The target is the protein component of Escherichia coli ribonuclease P, the enzyme that trims precursor tRNAs.

Target sequence: MVKLAFPRELRLLTPSQFTFVFQQPQRAGTPQITILGRLNSLGHPRIGLTVAKKNVRRAHERNRIKRLTRESFRLRQHELPAMDFVVVAKKGVADLDNRALSEALEKLWRRHCRLARGP

The starting design is a 76-residue minibinder: SNLPKYTLEEALETFFVRFEIPVSEKELLEKGVIIEEIELSDRPFKAGLFIKDGKAYYDILSPKGEELLRMISELN

Structure prediction before any mutation:
């Protein structure tokens, strides 16, 4: 049975861990959401989120976006490359319902898998 | 100098790439500093750009803005 838990080791927690990704990001995005990625040396993926309050003003919407994003990552964690990912919420992301947001995230995860394999 | 330096264009692009927040050159030049509230995962931070000696400096992530306030006070 493959574990789909979301332990602390799968999370980006510190500003320096986010900055690591920001320095050399592989990028995939939709008009509402971007996923940045950078290869790590850990043998497993990690995820962090950045949500500017200017882009998503209501706290419950920021929490919804985070929950759906973490769920999308958690369910795919064994399919993803060993990359640190930062999910960046854009203006308009809160207007997506749960299905539309989940579908956008799935597309972006597949894109990162493809880009990580190279040409 | 001890402070990292950006051109104005690099500073504006950095803020957009990292946070998807467009920052107008006019606003930054008029205000001298831009500070935005960002959540990194579940933790609140402040991110900022500021101008010193006619050049843009820093993309600073500071949990409560202490680093930003210190850097701003050193400009004066």
């Amino acid at each position: 049975m493959v574990k789909l838990a979301f332990p602390r080791e799968l999370r980006l927690l510190t500003p320096s861990q986010f900055t690591f990704v920001f320095q050399q990001p592989q990028r995939a995005g939709t008009p509402q959401i971007t996923i940045l990625g950078r290869l790590n040396s850990l043998g497993h993926p990690r995820i962090g989120l950045t949500v500017a309050k200017k882009n998503v003003r209501r706290a419950h919407e920021r929490n919804r976006i985070k929950r759906l994003t973490r769920e999308s990552f958690r369910l795919r964690q064994h399919e993803l490359p060993a990359m640190d990912f930062v999910v960046v919420a854009k203006k308009g992301v809160a207007d997506l319902d749960n299905r539309a947001l989940s579908e956008a995230l799935e597309k972006l995860w597949r894109r990162h898998c493809r880009l990580a394999r190279g040409p | 100098s001890n402070l990292p330096k950006y051109t104005l264009e690099e500073a504006l692009e950095t803020f957009f790439v990292r946070f998807e927040i467009p920052v107008s050159e006019k606003e930054l030049l008029e205000k001298g500093v831009i500070i935005e509230e960002i959540e990194l995962s579940d933790r609140p931070f402040k991110a900022g750009l500021f101008i010193k000696d006619g050049k843009a400096y820093y993309d600073i992530l500071s949990p409560k803005g202490e680093e930003l306030l210190r850097m701003i006070s050193e400009l004066n």

The site centres on the target strand from Gly48 to Ala52. Around it lie a hydrophobic patch (Pro15, Phe18, Phe22) and many basic side chains, including Arg27, Lys53, Arg62, Lys66, Arg70 and Lys90. All structures here are computed, and each substitution's effect is inferred from the predicted interface, not measured.

What happens with glycine in place of the binder's loop residue Glu20 and isoleucine in place of its strand residue Leu40?

Result: The variant outperforms the start in silico and becomes the parent sequence, the base for further steps. Gly20 gives up a salt bridge to target Arg27 but keeps the backbone hydrogen bond to target Asn55, while the binder's helix gains packing. Ile40 loses target Pro15. Neither substitution is tested alone.

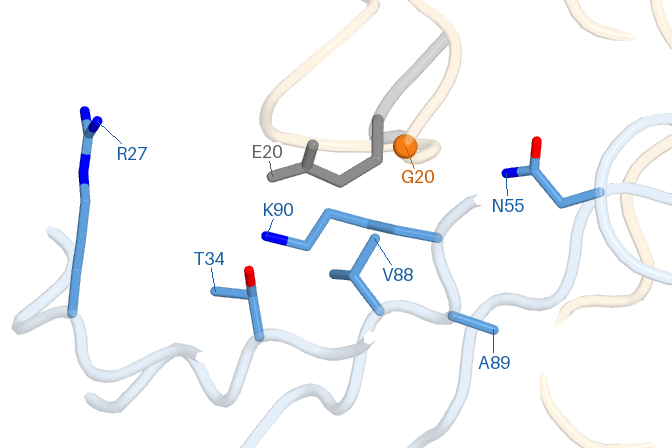
Glycine in place of Glu20 near target Arg27, Asn55 and Lys90, with the old side chain gray, the new residue orange and the target blue. Each close-up shows one of several predicted models, with close polar atoms joined by dashes; a bond that most other predictions lack is treated as absent in the text.

What about leucine in place of helix residue Arg18 and phenylalanine in place of strand residue Ile38?

Result: The prediction is about level, so the parent sequence stays. Leu18 still rests against target Phe22, and Phe38 covers target Thr50 and Ala52 as isoleucine does.

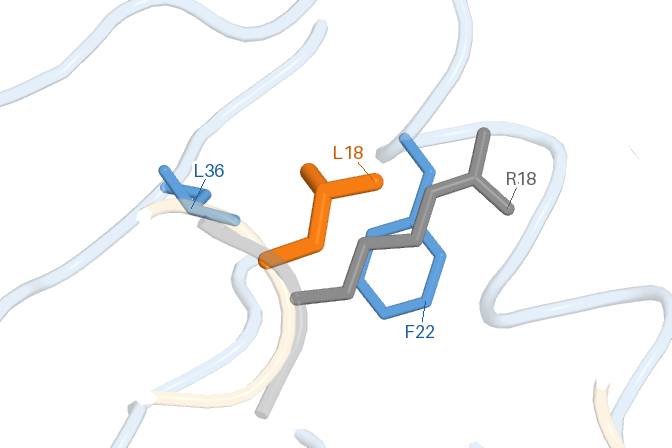
Leucine in place of Arg18, beside target Phe22 and Leu36.

How does asparagine fare in place of both Gly20 and Ile38?

Result: It underperforms badly in silico. The parent sequence uses these positions to reach target Asn55, Thr50 and Ala52, but the variant cannot be placed reliably, so contacts offer no explanation.

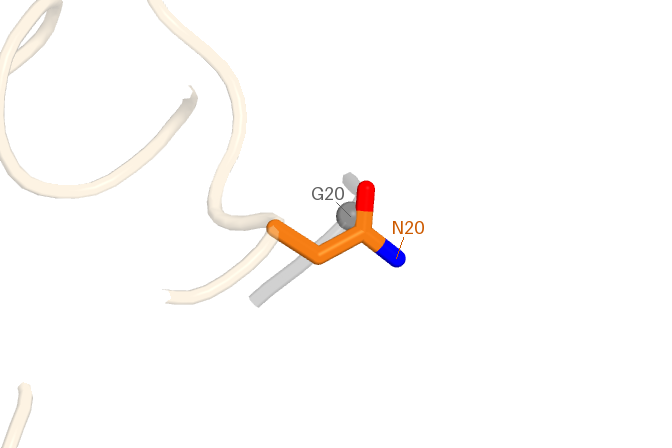
Asparagine in place of Gly20, with the old binder overlaid on the new pose.

What comes of tyrosine in place of helix residue Phe16 and leucine in place of Ile40?

Result: This is expected to be a stronger binder, and both substitutions carry forward. Tyr16 lies against target Lys90, as phenylalanine does. The restored Leu40 regains target Pro15, and binder Ser41 recovers a hydrogen bond to target Leu49. Leucine's shape may fit better, though its share is not isolated.

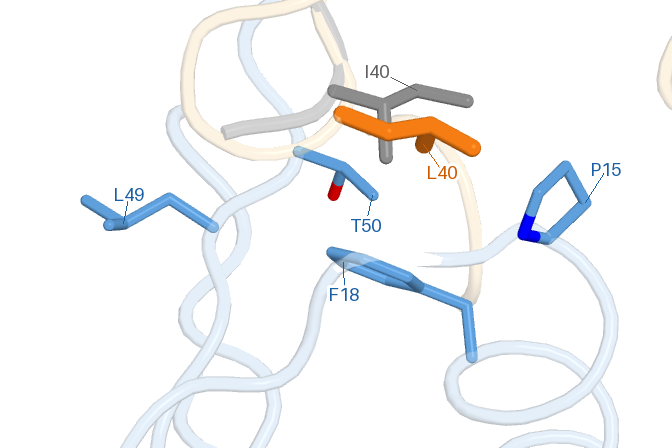
Leucine in place of Ile40, among target Pro15, Phe18 and Thr50.

And aspartate in place of Gly20, with glutamine in place of its loop neighbour Ile21?

Result: A far weaker binder is expected. New hydrogen bonds reach target Lys54 and Lys91, but packing on target Ala52 disappears, as does binder Glu37's backbone pairing with target Lys53. The polar gains apparently cannot cover those losses.

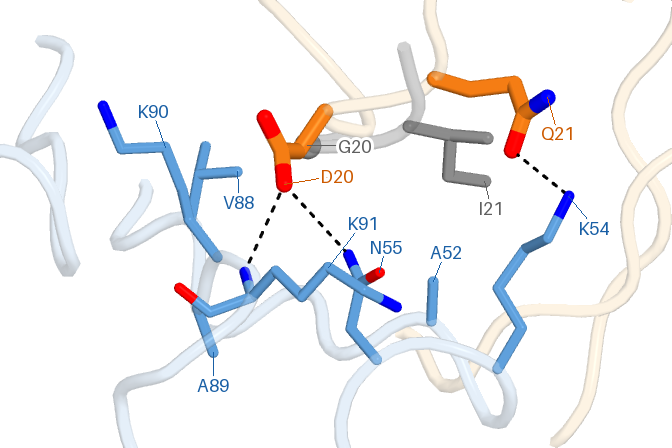
Aspartate in place of Gly20 and glutamine in place of Ile21, near target Ala52, Lys54 and Asn55.

What follows from arginine in place of helix residue Phe19 and aspartate in place of loop residue Ser41?

Result: The pair probably underperforms in silico and is not kept. Position 19 only grazes the target either way. Asp41 gains a salt bridge to target Arg70 but cannot donate serine's hydrogen bonds to the target backbone at Leu12 and Leu49.

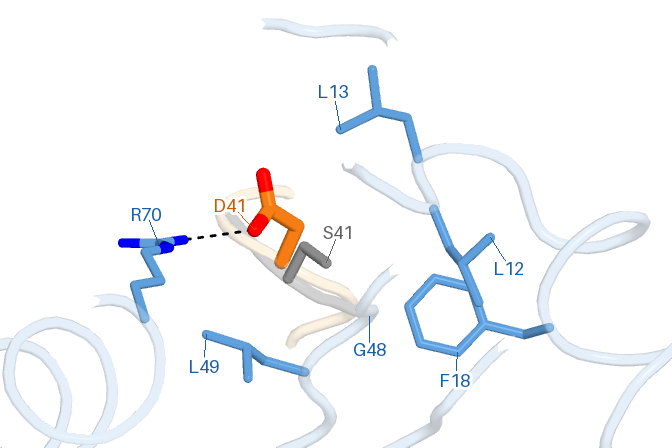
Aspartate in place of Ser41, near target Leu12, Leu49 and Arg70.

How about glutamate in place of Tyr16 and tryptophan in place of loop residue Asp42?

Result: In silico, this step underperforms by a wide margin. Glu16 loses touch with target Lys90. Trp42 leans on target Arg70 but forfeits the salt bridges to it and Lys66, plausibly a poor trade on such a basic surface.

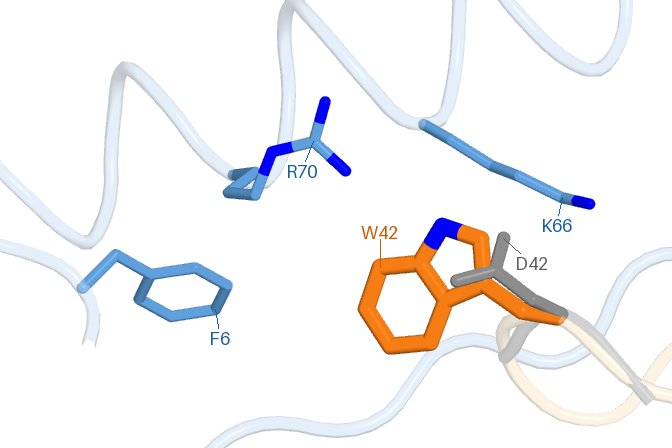
Tryptophan in place of Asp42, beside target Lys66 and Arg70.

What do histidine in place of Gly20 and tryptophan in place of strand residue Glu39 bring?

Result: The design is expected to be a much weaker binder. Trp39 keeps its backbone pairing with target Val51 but has no charge for target Arg62 and Lys66. His20 meets target Lys90 while binder Tyr16 loses it, suggesting a local shift.

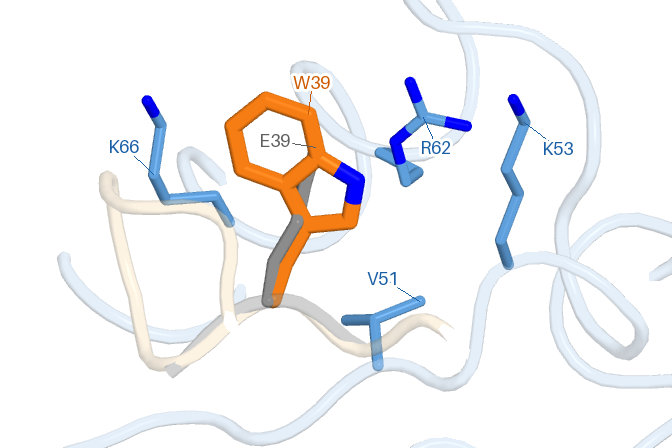
Tryptophan in place of Glu39, near target Val51, Arg62 and Lys66.

What about threonine in place of Phe19 and glutamate in place of Ile21?

Result: They underperform heavily in silico. Thr19 no longer brushes target Phe22, and although Glu21 reaches target Lys54 as well as Ala52, binder Tyr16 and Val17 lose their packing. The hydrophobic originals may help seat the helix.

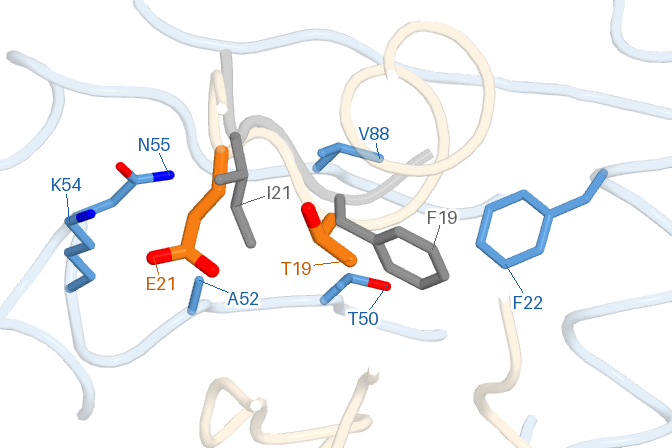
Threonine in place of Phe19 and glutamate in place of Ile21, near target Phe22, Ala52 and Lys54.

What if the acids change length, with aspartate in place of strand residue Glu37 and glutamate in place of Asp42?

Result: Predicted binding is about the same, and the parent sequence stands. Asp37 loses the salt bridge to target Lys53 but holds the backbone pairing, while Glu42 still bridges target Lys66 and Arg70.

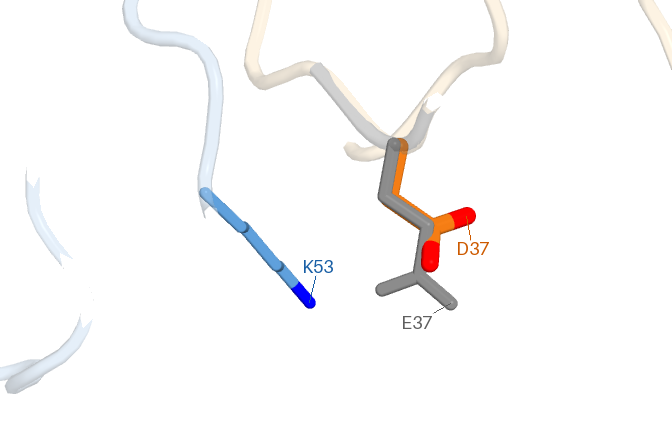
Aspartate in place of Glu37, beside target Lys53.

How do phenylalanine in place of loop residue Lys5 and tryptophan in place of Arg18 compare?

Result: They roughly tie with the parent sequence in silico and are left behind. Position 5 has no lasting target contact either way, and Trp18 meets target Phe22 much as arginine does.

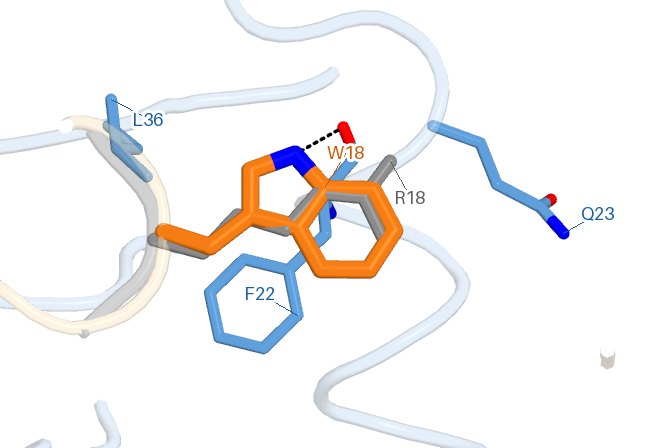
Tryptophan in place of Arg18, near target Phe22 and Gln23.

And glutamine in place of Arg18, with serine in place of loop residue Glu67?

Result: A far stronger binder is expected, and this becomes the parent sequence. Gln18 stays against target Phe22 without arginine's hydrogen bonds, and neither residue at 67 steadily touches the target. Binder Leu69 gains packing on target Pro15 and Ser16, but the contacts do not clearly explain so large a gain.

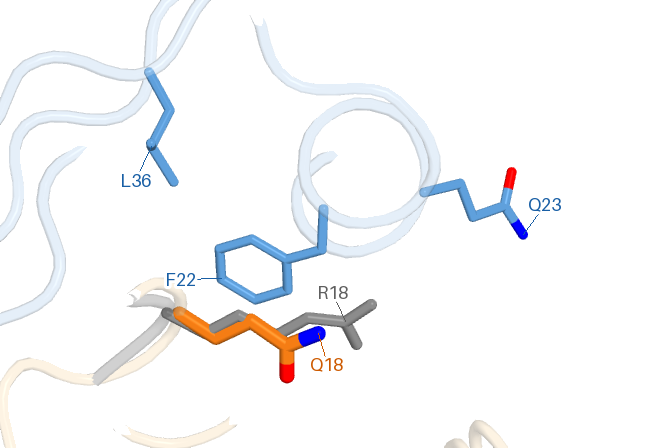
Glutamine in place of Arg18, near target Phe22 and Gln23.

What happens in the helix with threonine in place of Val17 and leucine in place of Gln18?

Result: Little changes in silico, and neither is adopted. Thr17 trades packing on target Leu36 for a hydrogen bond to target Arg27, while Leu18 retains target Phe22.

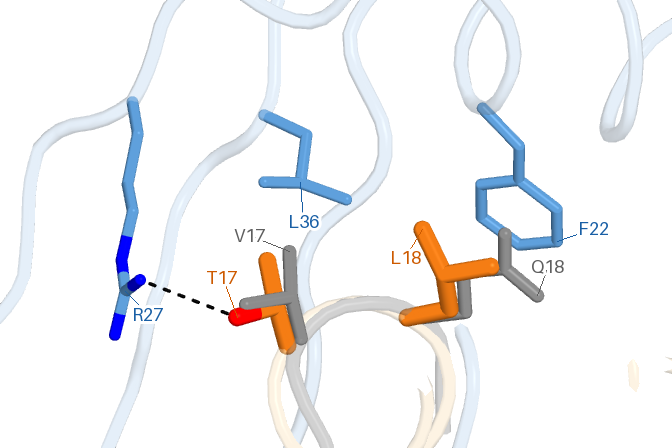
Threonine in place of Val17 and leucine in place of Gln18, near target Phe22, Arg27 and Leu36.

What of aspartate in place of Glu39 and leucine in place of Ser41?

Result: This step sharply underperforms in silico. Asp39 keeps both salt bridges, whereas Leu41 exchanges hydrogen bonds to target Leu12, Leu49 and Lys66 for packing around target Pro15. That exchange is the likelier cause, though it is not tested alone.

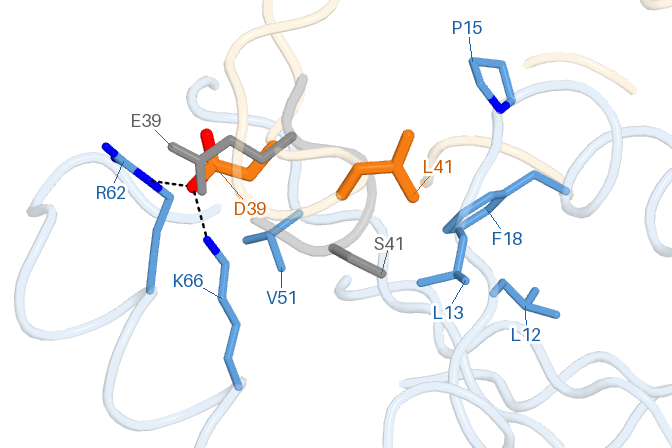
Aspartate in place of Glu39 and leucine in place of Ser41, near target Leu12, Pro15, Arg62 and Lys66.

How does the current parent sequence take glutamate in place of Tyr16 and tryptophan in place of Asp42?

Result: Again, a far weaker binder is predicted. No dependable arrangement of the complex emerges this time, so the fate of the contacts with target Lys90, Lys66 and Arg70 is unknown.

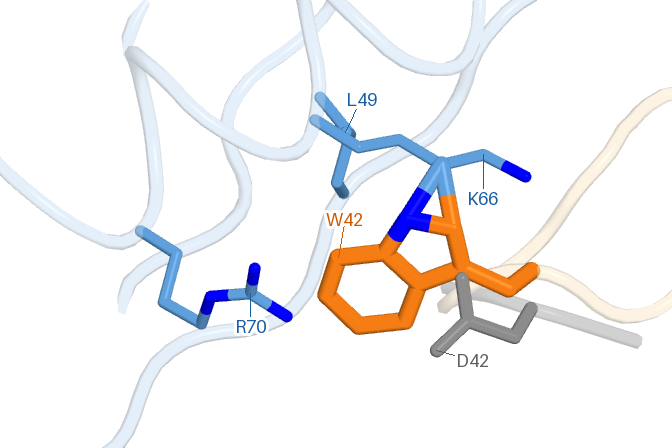
Tryptophan in place of Asp42, with target Leu49, Lys66 and Arg70.

What about threonine in place of Val17 alongside glutamate in place of Gly20?

Result: The combination greatly underperforms in silico. Glu20 settles against target Val88 and Lys90, while binder Tyr16 loses that lysine and Thr17 loses target Leu36. Since Thr17 is tolerated in an earlier pairing, suspicion falls on the loss of glycine.

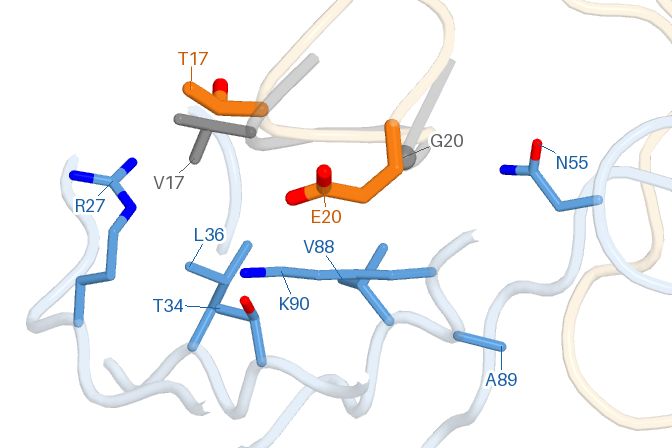
Glutamate in place of Gly20 and threonine in place of Val17, near target Arg27, Val88 and Lys90.

How do glutamine in place of Ser41 and tyrosine in place of strand residue Met71 fare?

Result: The variant is expected to be a weaker binder. Gln41 keeps most of serine's hydrogen bonds and adds others, but Tyr71 loses methionine's packing on target Thr19 and Phe22, and binder Ile60 and Leu69 leave target Pro15. Lost packing may outweigh the new bonds.

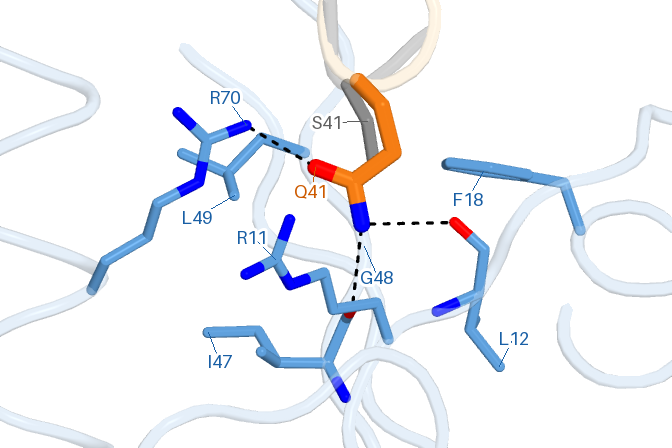
Glutamine in place of Ser41, near target Leu12, Ile47, Leu49 and Arg70.

The best design overall differs from the start by Tyr16, Gln18, Gly20 and Ser67, and far outperforms it in silico: SNLPKYTLEEALETFYVQFGIPVSEKELLEKGVIIEEIELSDRPFKAGLFIKDGKAYYDILSPKGESLLRMISELN

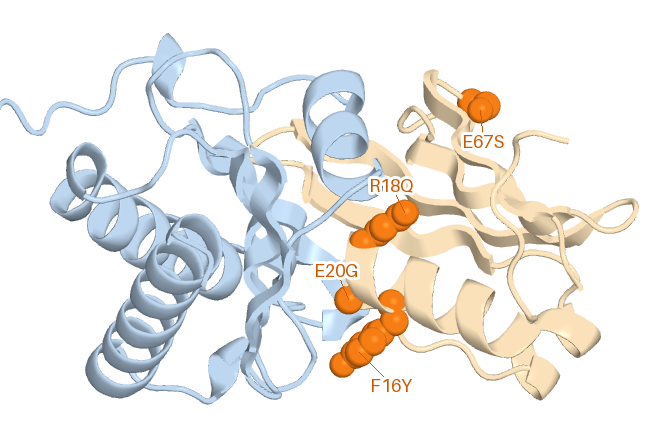
The final complex, with the target pale blue, the binder pale orange and side chains that differ from the start as orange spheres.

The predictions favor a binder strand whose backbone pairs with target Lys53, Val51 and Leu49 through positions 37, 39 and 41. Acids at binder positions 39 and 42 suit target Arg62, Lys66 and Arg70, with a small hydrogen-bonding serine at 41. Hydrophobic binder residues supply the packing: Ile21 and Ile38 on target Ala52, and Leu40, Leu69 and Met71 across the patch from target Pro15 to Phe22.

In the binder's helix and the loop after it, they favor aromatic rings at 16 and 19 and glycine at 20, perhaps for its size or flexibility. Position 18 accepts varied side chains, doing best as glutamine together with Ser67. Although all the evidence comes from paired substitutions, it argues against a side chain at 20, polar residues at 19 and 21, anything larger than serine at 41, and tryptophan in place of the acids at 39 and 42.